Side-chain changes in a nanobody modelled against a Chitinophaga DUF3144 protein

Target, a DUF3144 domain-containing protein from Chitinophaga: MDETKYPRQYENPGNLLYDIKSLITELPLKFREIISHECAWSFATFYRKMRTSSNDKNTFSNLSNAEINMVFTVMDGIMDDFVREYEEYKTDTQKNILEMD

Starting nanobody: QVQLVESGGSLVQPGGSLRLSCAASGRDFSIYTIGWFRQAPGKEREFVAAINSNGRRTNYADSAKGRFTLSRDNTKNTVYLQMNSLKPDDTAVYYCAASFLFGVPPAESDYYYWGQGTQVTVSS

Co-folded model of the target and the binder:
Amino acid sequence: MDETKYPRQYENPGNLLYDIKSLITELPLKFREIISHECAWSFATFYRKMRTSSNDKNTFSNLSNAEINMVFTVMDGIMDDFVREYEEYKTDTQKNILEMD
Amino acid sequence: QVQLVESGGSLVQPGGSLRLSCAASGRDFSIYTIGWFRQAPGKEREFVAAINSNGRRTNYADSAKGRFTLSRDNTKNTVYLQMNSLKPDDTAVYYCAASFLFGVPPAESDYYYWGQGTQVTVSS
Repeated sequence: MDETKYPRQYENPGNLLYDIKSLITELPLKFREIISHECAWSFATFYRKMRTSSNDKNTFSNLSNAEINMVFTVMDGIMDDFVREYEEYKTDTQKNILEMD
Repeated sequence: QVQLVESGGSLVQPGGSLRLSCAASGRDFSIYTIGWFRQAPGKEREFVAAINSNGRRTNYADSAKGRFTLSRDNTKNTVYLQMNSLKPDDTAVYYCAASFLFGVPPAESDYYYWGQGTQVTVSS
């Protein structure tokens, strides 16, 4: 029988702290990328819209209502996807520990 | 925002091997899941395989398991599909695609950026 007949969902149970940090580190990049994609913004536009002018203190948003709703929809989707991936990683890690034993 | 270009498609005999490449240009390649899909003449486009952003998670369609292997090199912004033990049924245009998702989804609707395709022909 081959030692690795079928690849595992995660190739090896390598470095737990590195893998978890990697998932977390991707969040801000995915947020910027997905918001920019859904709103058809350049990254320059994304960062411009993040700035709050001191002359516009009573406005939290230079965004339309549709854009505001998009931000929450995108963020909800990112978090659901993150939790799904984290749970899969945890399950695979626990399985690999049991198989090593 | 990312452009994908496939290469490596050619004519090969049954039992042969071929390596496809998906090269990306643009920014933040390292955050994308990359999937491979294929479309044979007269058939719907179907999922072949996907590899997540850091290369540690893969998903293979049943038709690809044991014969095809994904890998990625984020320093070269490239994903490789190694195809071994090729069969006439593997004849298709092969497309790479990019997804924002963390996982390795098989549904083409989860992929937002697509390459132009590369032809693979397996024939005696």

The site was largely helical, with hydrophobic target residues (L23, L27, I34, F82) among charged ones (E26, K30, E33, D81, E85). All structures and outcomes were computational predictions judged at the interface, not measurements. Numbering is sequential along each chain, not by an antibody scheme. Changed residues are the binder's, and their contact partners are the target's.

Trial 1 introduced I31Y in CDR1 and F102L in CDR3. I31 had touched L29, K30 and E33, while F102 lay against L23, E26, L27, K30, D81, F82 and E85. Predicted affinity decreased, so the starting design remained the running best. Y31 lost packing with K30 and E33, and L102 no longer reached L27, suggesting a looser fit.

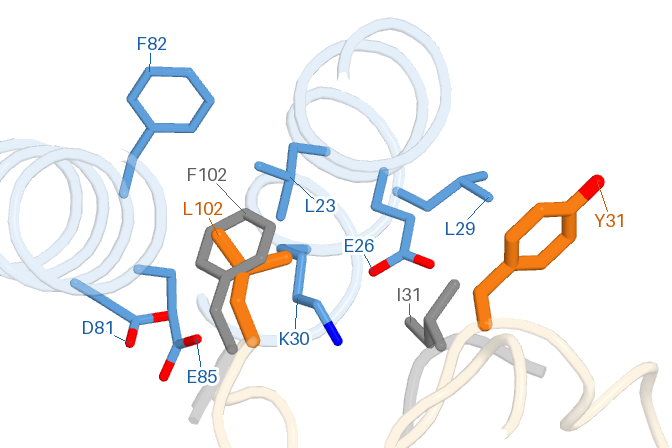
F102L and I31Y near target L23, L29, K30 and F82, with old side chains gray, new ones orange and target residues blue. In every panel, a dashed line is a polar contact in that particular model; some don't hold up in repeat predictions, and the text doesn't count them.

Trial 2 combined R56W in CDR2 with F100I in CDR3. R56 had formed a salt bridge with D19 and hydrogen bonds to the E11 and N12 backbone; F100 had touched E33, I34 and H37. Predicted affinity increased, and both changes were carried forward. In a shifted pose, W56 lay against E85 and Y89, and I100 against K30, E33 and I34. New nonpolar contact may have outweighed the lost polar bonds.

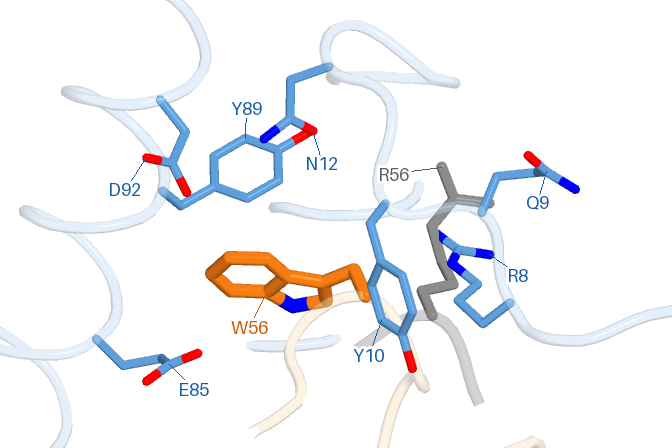
R56W near target Y10, N12, E85 and Y89.

Trial 3 made I100V and F102V, at residues whose backbones had hydrogen-bonded to K30 and D81, respectively. Predicted affinity decreased sharply. The binder shifted, both bonds disappeared, and V102 touched only D81 and E85. Valine was probably too short to reach the hydrophobic patch of L23, L27 and F82.

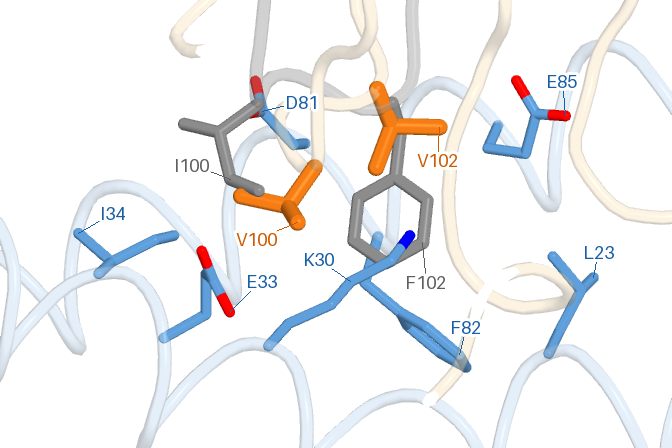
F102V and I100V near target L23, K30, I34 and F82.

Trial 4 joined N54Y and R57I in CDR2 with I100M. N54 had hydrogen-bonded to E26, R57 had formed salt bridges with E85 and E88, and I100 had touched K30, E33 and I34. A large decrease in predicted affinity followed. The pose moved, with Y54 against S22 and E26, I57 against R8 and Y10, and M100 reaching H37. The lost salt bridges were a plausible cause.

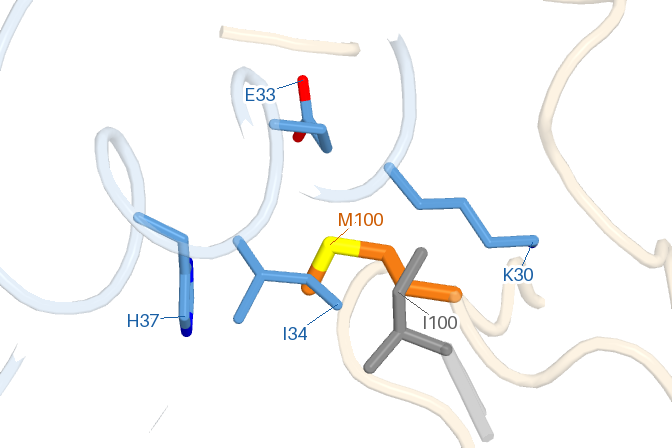
I100M near target K30, E33, I34 and H37.

Trial 5 tested I31V and L101Y. I31 had touched E26, L29 and K30, and L101 had rested on D81. Predicted affinity fell far below the running best. As the binder shifted, V31 kept only E26 and lost its backbone hydrogen bond to K30, while Y101 met I34 instead of D81. Both loops may have been less well seated.

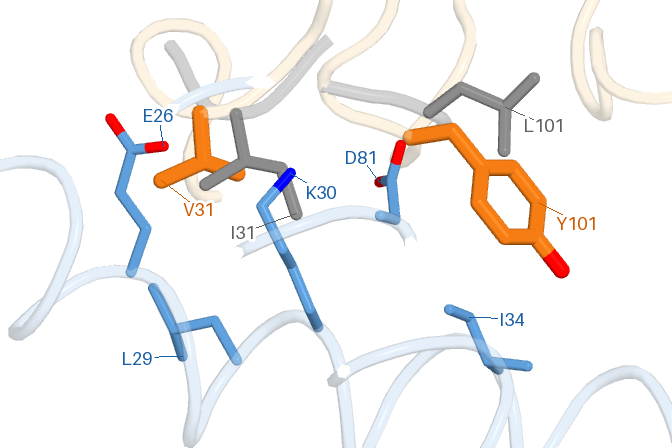
I31V and L101Y near target E26, K30, I34 and D81.

Trial 6 comprised Y32R, G55E and R57K. Y32 had hydrogen-bonded to E33, G55 had grazed Y10, and R57 had paired with E85 and E88. Predicted affinity decreased greatly. Yet binder R32 formed a salt bridge with E33, and K57 retained the existing bridges. The shifted pose brought binder D28 near the like-charged E33, but the contacts did not clearly explain so large a loss.

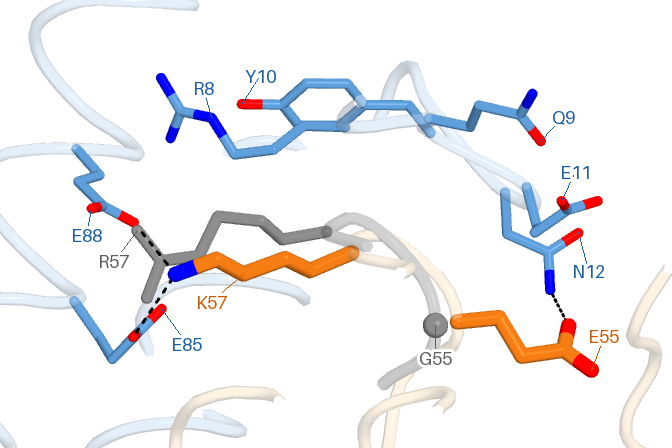
R57K and G55E near target Y10, E85 and E88.

Trial 7 paired I31R with I51H. I31 had lain against E26, L29 and K30, whereas I51 had only brushed Y10. Predicted affinity decreased steeply, and the binder could not be placed reliably. Arginine beside K30 may have been repelled, or histidine may have disturbed the base of CDR2.

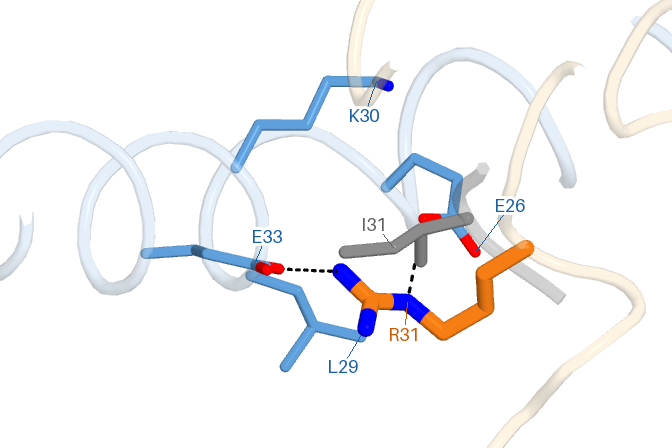
I31R near target E26, L29, K30 and E33.

Trial 8 made R27S, L101V and F102W. R27 had touched F43 near the like-charged target R32, L101 had touched D81, and F102 had covered the hydrophobic patch. The result was a decrease in predicted affinity. W102 kept that packing but exchanged the backbone bond to D81 for a hydrogen bond to E26. S27 and V101 made no lasting contact, so the cost could have come from any of the changes.

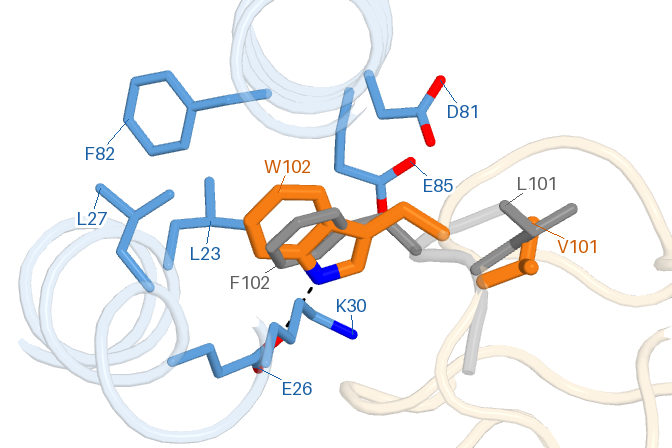
F102W and L101V near target L23, E26, D81 and F82.

Trial 9 introduced W56F and R57Y. W56 had lain against E85 and Y89, and R57 had paired with E85 and E88. Predicted affinity dropped substantially. In an altered pose, F56 touched Y10, D19, L23 and Y89, while Y57 merely rested on E88. Removing the positive charge beside these glutamates was a likely liability.

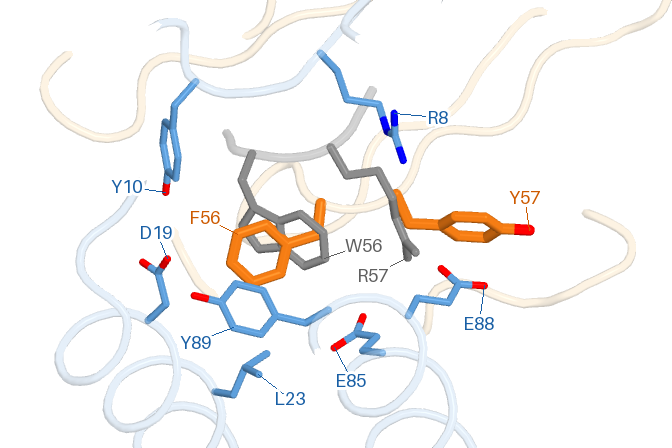
W56F and R57Y near target D19, L23, E85, E88 and Y89.

Trial 10 made S53N and N54S, at CDR2 residues that had both hydrogen-bonded to E26. Predicted affinity was much lower. N53 kept its bond, but S54 only skimmed R8, and in the shifted complex I31 lost its packing with K30. Serine may have been too short to replace N54.

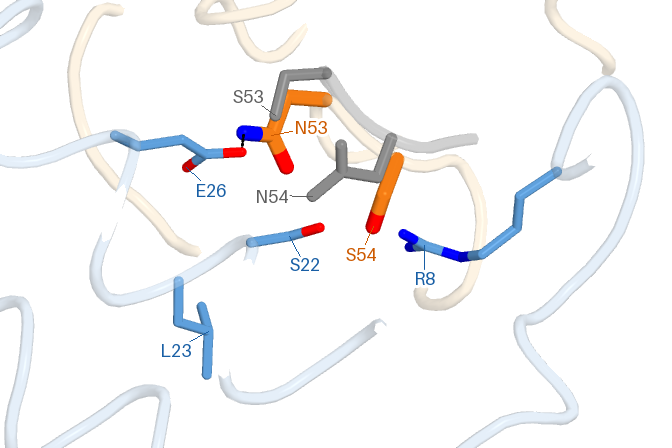
N54S and S53N near target R8, S22 and E26.

Trial 11 combined I31F with G55E. I31 had touched E26, L29 and K30, and G55 had been at the edge of Y10. Predicted affinity decreased. Although the pose shifted, F31 kept these contacts and added E33, while E55 found no stable partner. The contacts left the loss unexplained, though an added negative charge may have suited this acidic surface poorly.

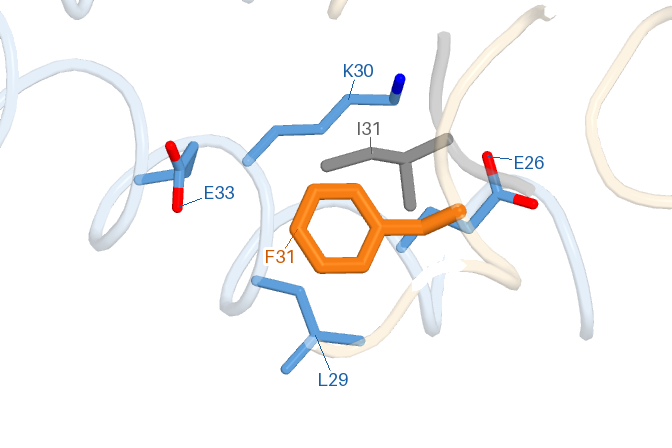
I31F near target E26, L29, K30 and E33.

Trial 12 paired W56F with I100W. W56 had touched E85 and Y89, and I100 had touched K30, E33 and I34. Predicted affinity increased, making this the running best. F56 added D19 and L23, N54 gained a hydrogen bond to D19, and W100 met I34 and H37 while keeping the backbone bond to K30. The smaller ring at 56 may have fitted more closely, and its return here pointed to R57Y as the problem in trial 9.

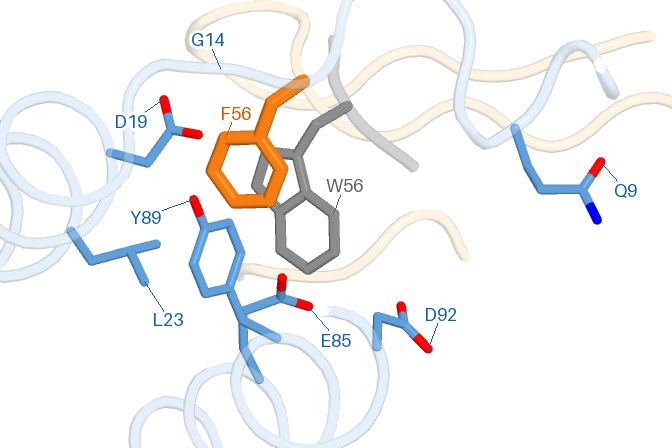
W56F near target D19, L23, E85 and Y89.

Trial 13 tested I31D and F102N. I31 had touched E26, L29 and K30, and F102 had covered L23, L27 and F82. There was a large decrease in predicted affinity, and no dependable binding arrangement emerged. Small polar side chains were probably poor substitutes on these nonpolar surfaces.

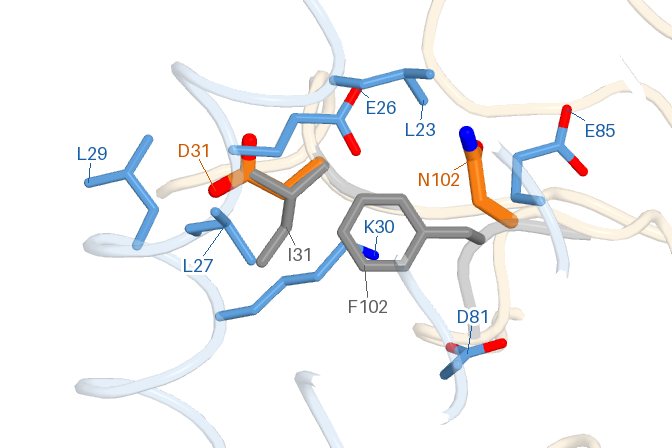
F102N and I31D, overlaid on the earlier design's pose, near target L23, L27, L29 and K30.

Trial 14 made N54Y and G103S. N54 had by then hydrogen-bonded to D19 and S22, and G103 had lightly touched D81 and E85. Predicted affinity went down. Y54 lay against Y18, S22 and E26 without those bonds, F56 lost E85, and S103 gained nothing. The ring apparently did not make up for the lost hydrogen bonds.

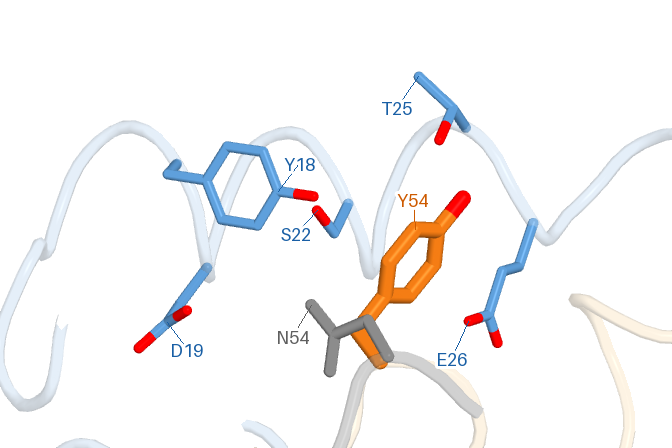
N54Y near target Y18, D19, S22 and E26.

Trial 15 introduced D28L and Y32E in CDR1. D28 had formed a salt bridge with target R32, and Y32 had hydrogen-bonded to E33. Predicted affinity decreased markedly. The binder moved, L28 touched L29, R32 and E33, and E32 had no consistent partner. The lost polar bonds and repulsion between E32 and E33 were plausible causes.

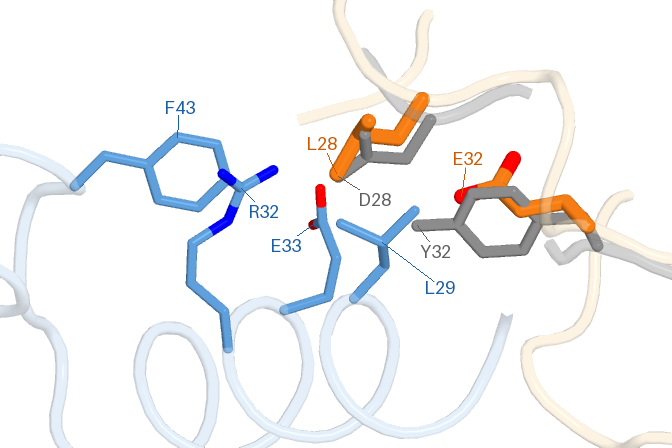
D28L and Y32E near target L29, R32 and E33.

Trial 16 combined Y32K with G103H. Y32 had rested on E33 and hydrogen-bonded to it, while G103 had skirted D81 and E85. Predicted affinity fell heavily, with the binder's position left uncertain. The tyrosine ring may have mattered more than charge pairing, or histidine may have crowded the loop beside F102.

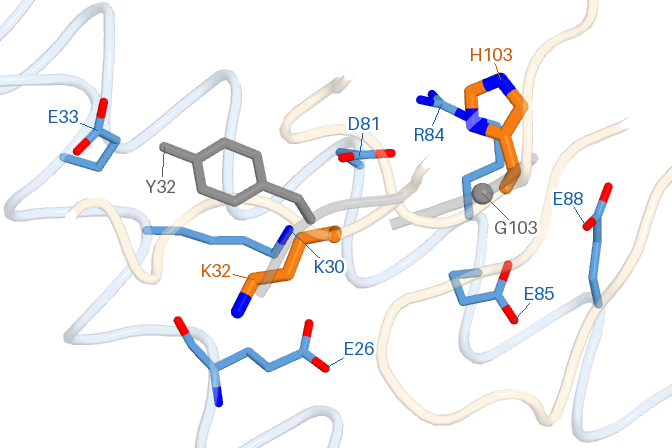
Y32K and G103H, overlaid on the earlier design's pose, near target E33, D81 and E85.

Trial 17 comprised N52R, S53A and W100I. N52 had made no sustained contact, S53 had hydrogen-bonded to E26, and W100 had touched I34 and H37. Predicted affinity increased, and all three changes were kept. R52 formed a salt bridge with E26, which A53 only grazed. I100 lay against K30 and I34, and the L101 backbone gained a hydrogen bond to K30. The salt bridge may have more than replaced the serine's bond, although no change was tested alone.

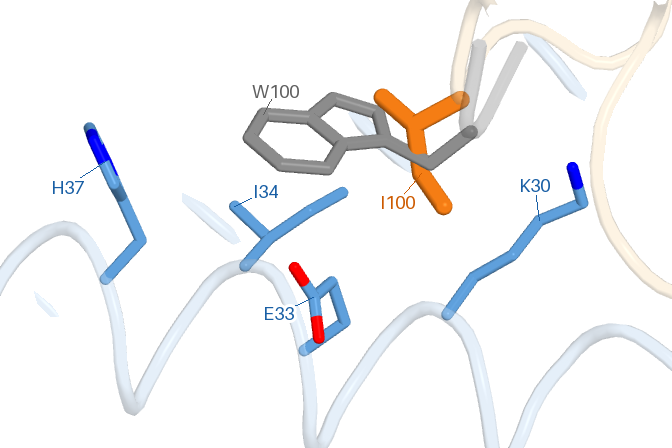
W100I near target K30, E33, I34 and H37.

The trial 17 design was the best overall, with a confidently modelled interface and predicted affinity far above the start. It carried N52R, S53A, R56F and F100I: QVQLVESGGSLVQPGGSLRLSCAASGRDFSIYTIGWFRQAPGKEREFVAAIRANGFRTNYADSAKGRFTLSRDNTKNTVYLQMNSLKPDDTAVYYCAASILFGVPPAESDYYYWGQGTQVTVSS

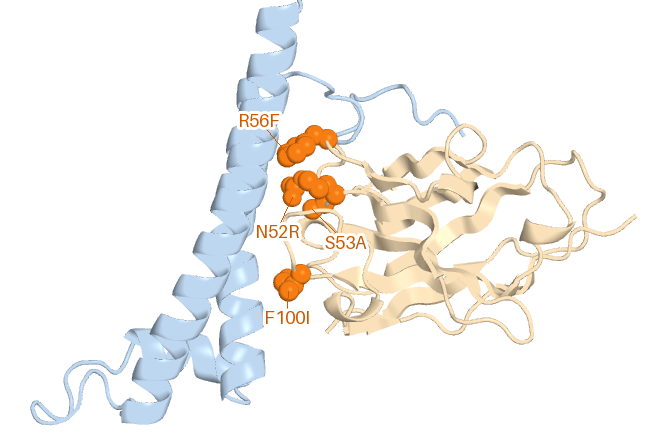
The final complex, with the target pale blue, the binder pale orange and side chains that differ from the start as orange spheres.

Because changes always came in groups, the preferences of single positions were inferred. The predictions favored a hydrophobic center, with F102 against target L23, L27 and F82, and F56 against L23 and Y89. They also favored isoleucine at 31 and 100 around target K30, which hydrogen-bonded to the binder backbone at 31, 100 and 101. Position 100 accepted tryptophan as well.

Around that center, the predictions favored matched polar partners: binder R52 with E26, R57 with E85, E88 and D92, N54 with D19 and S22, Y32 with E33, and D28 with target R32. They disfavored designs with smaller or polar side chains at 102, charge at 31 or 32, glutamate at 55, or replacements for N54, R57, L101 or G103.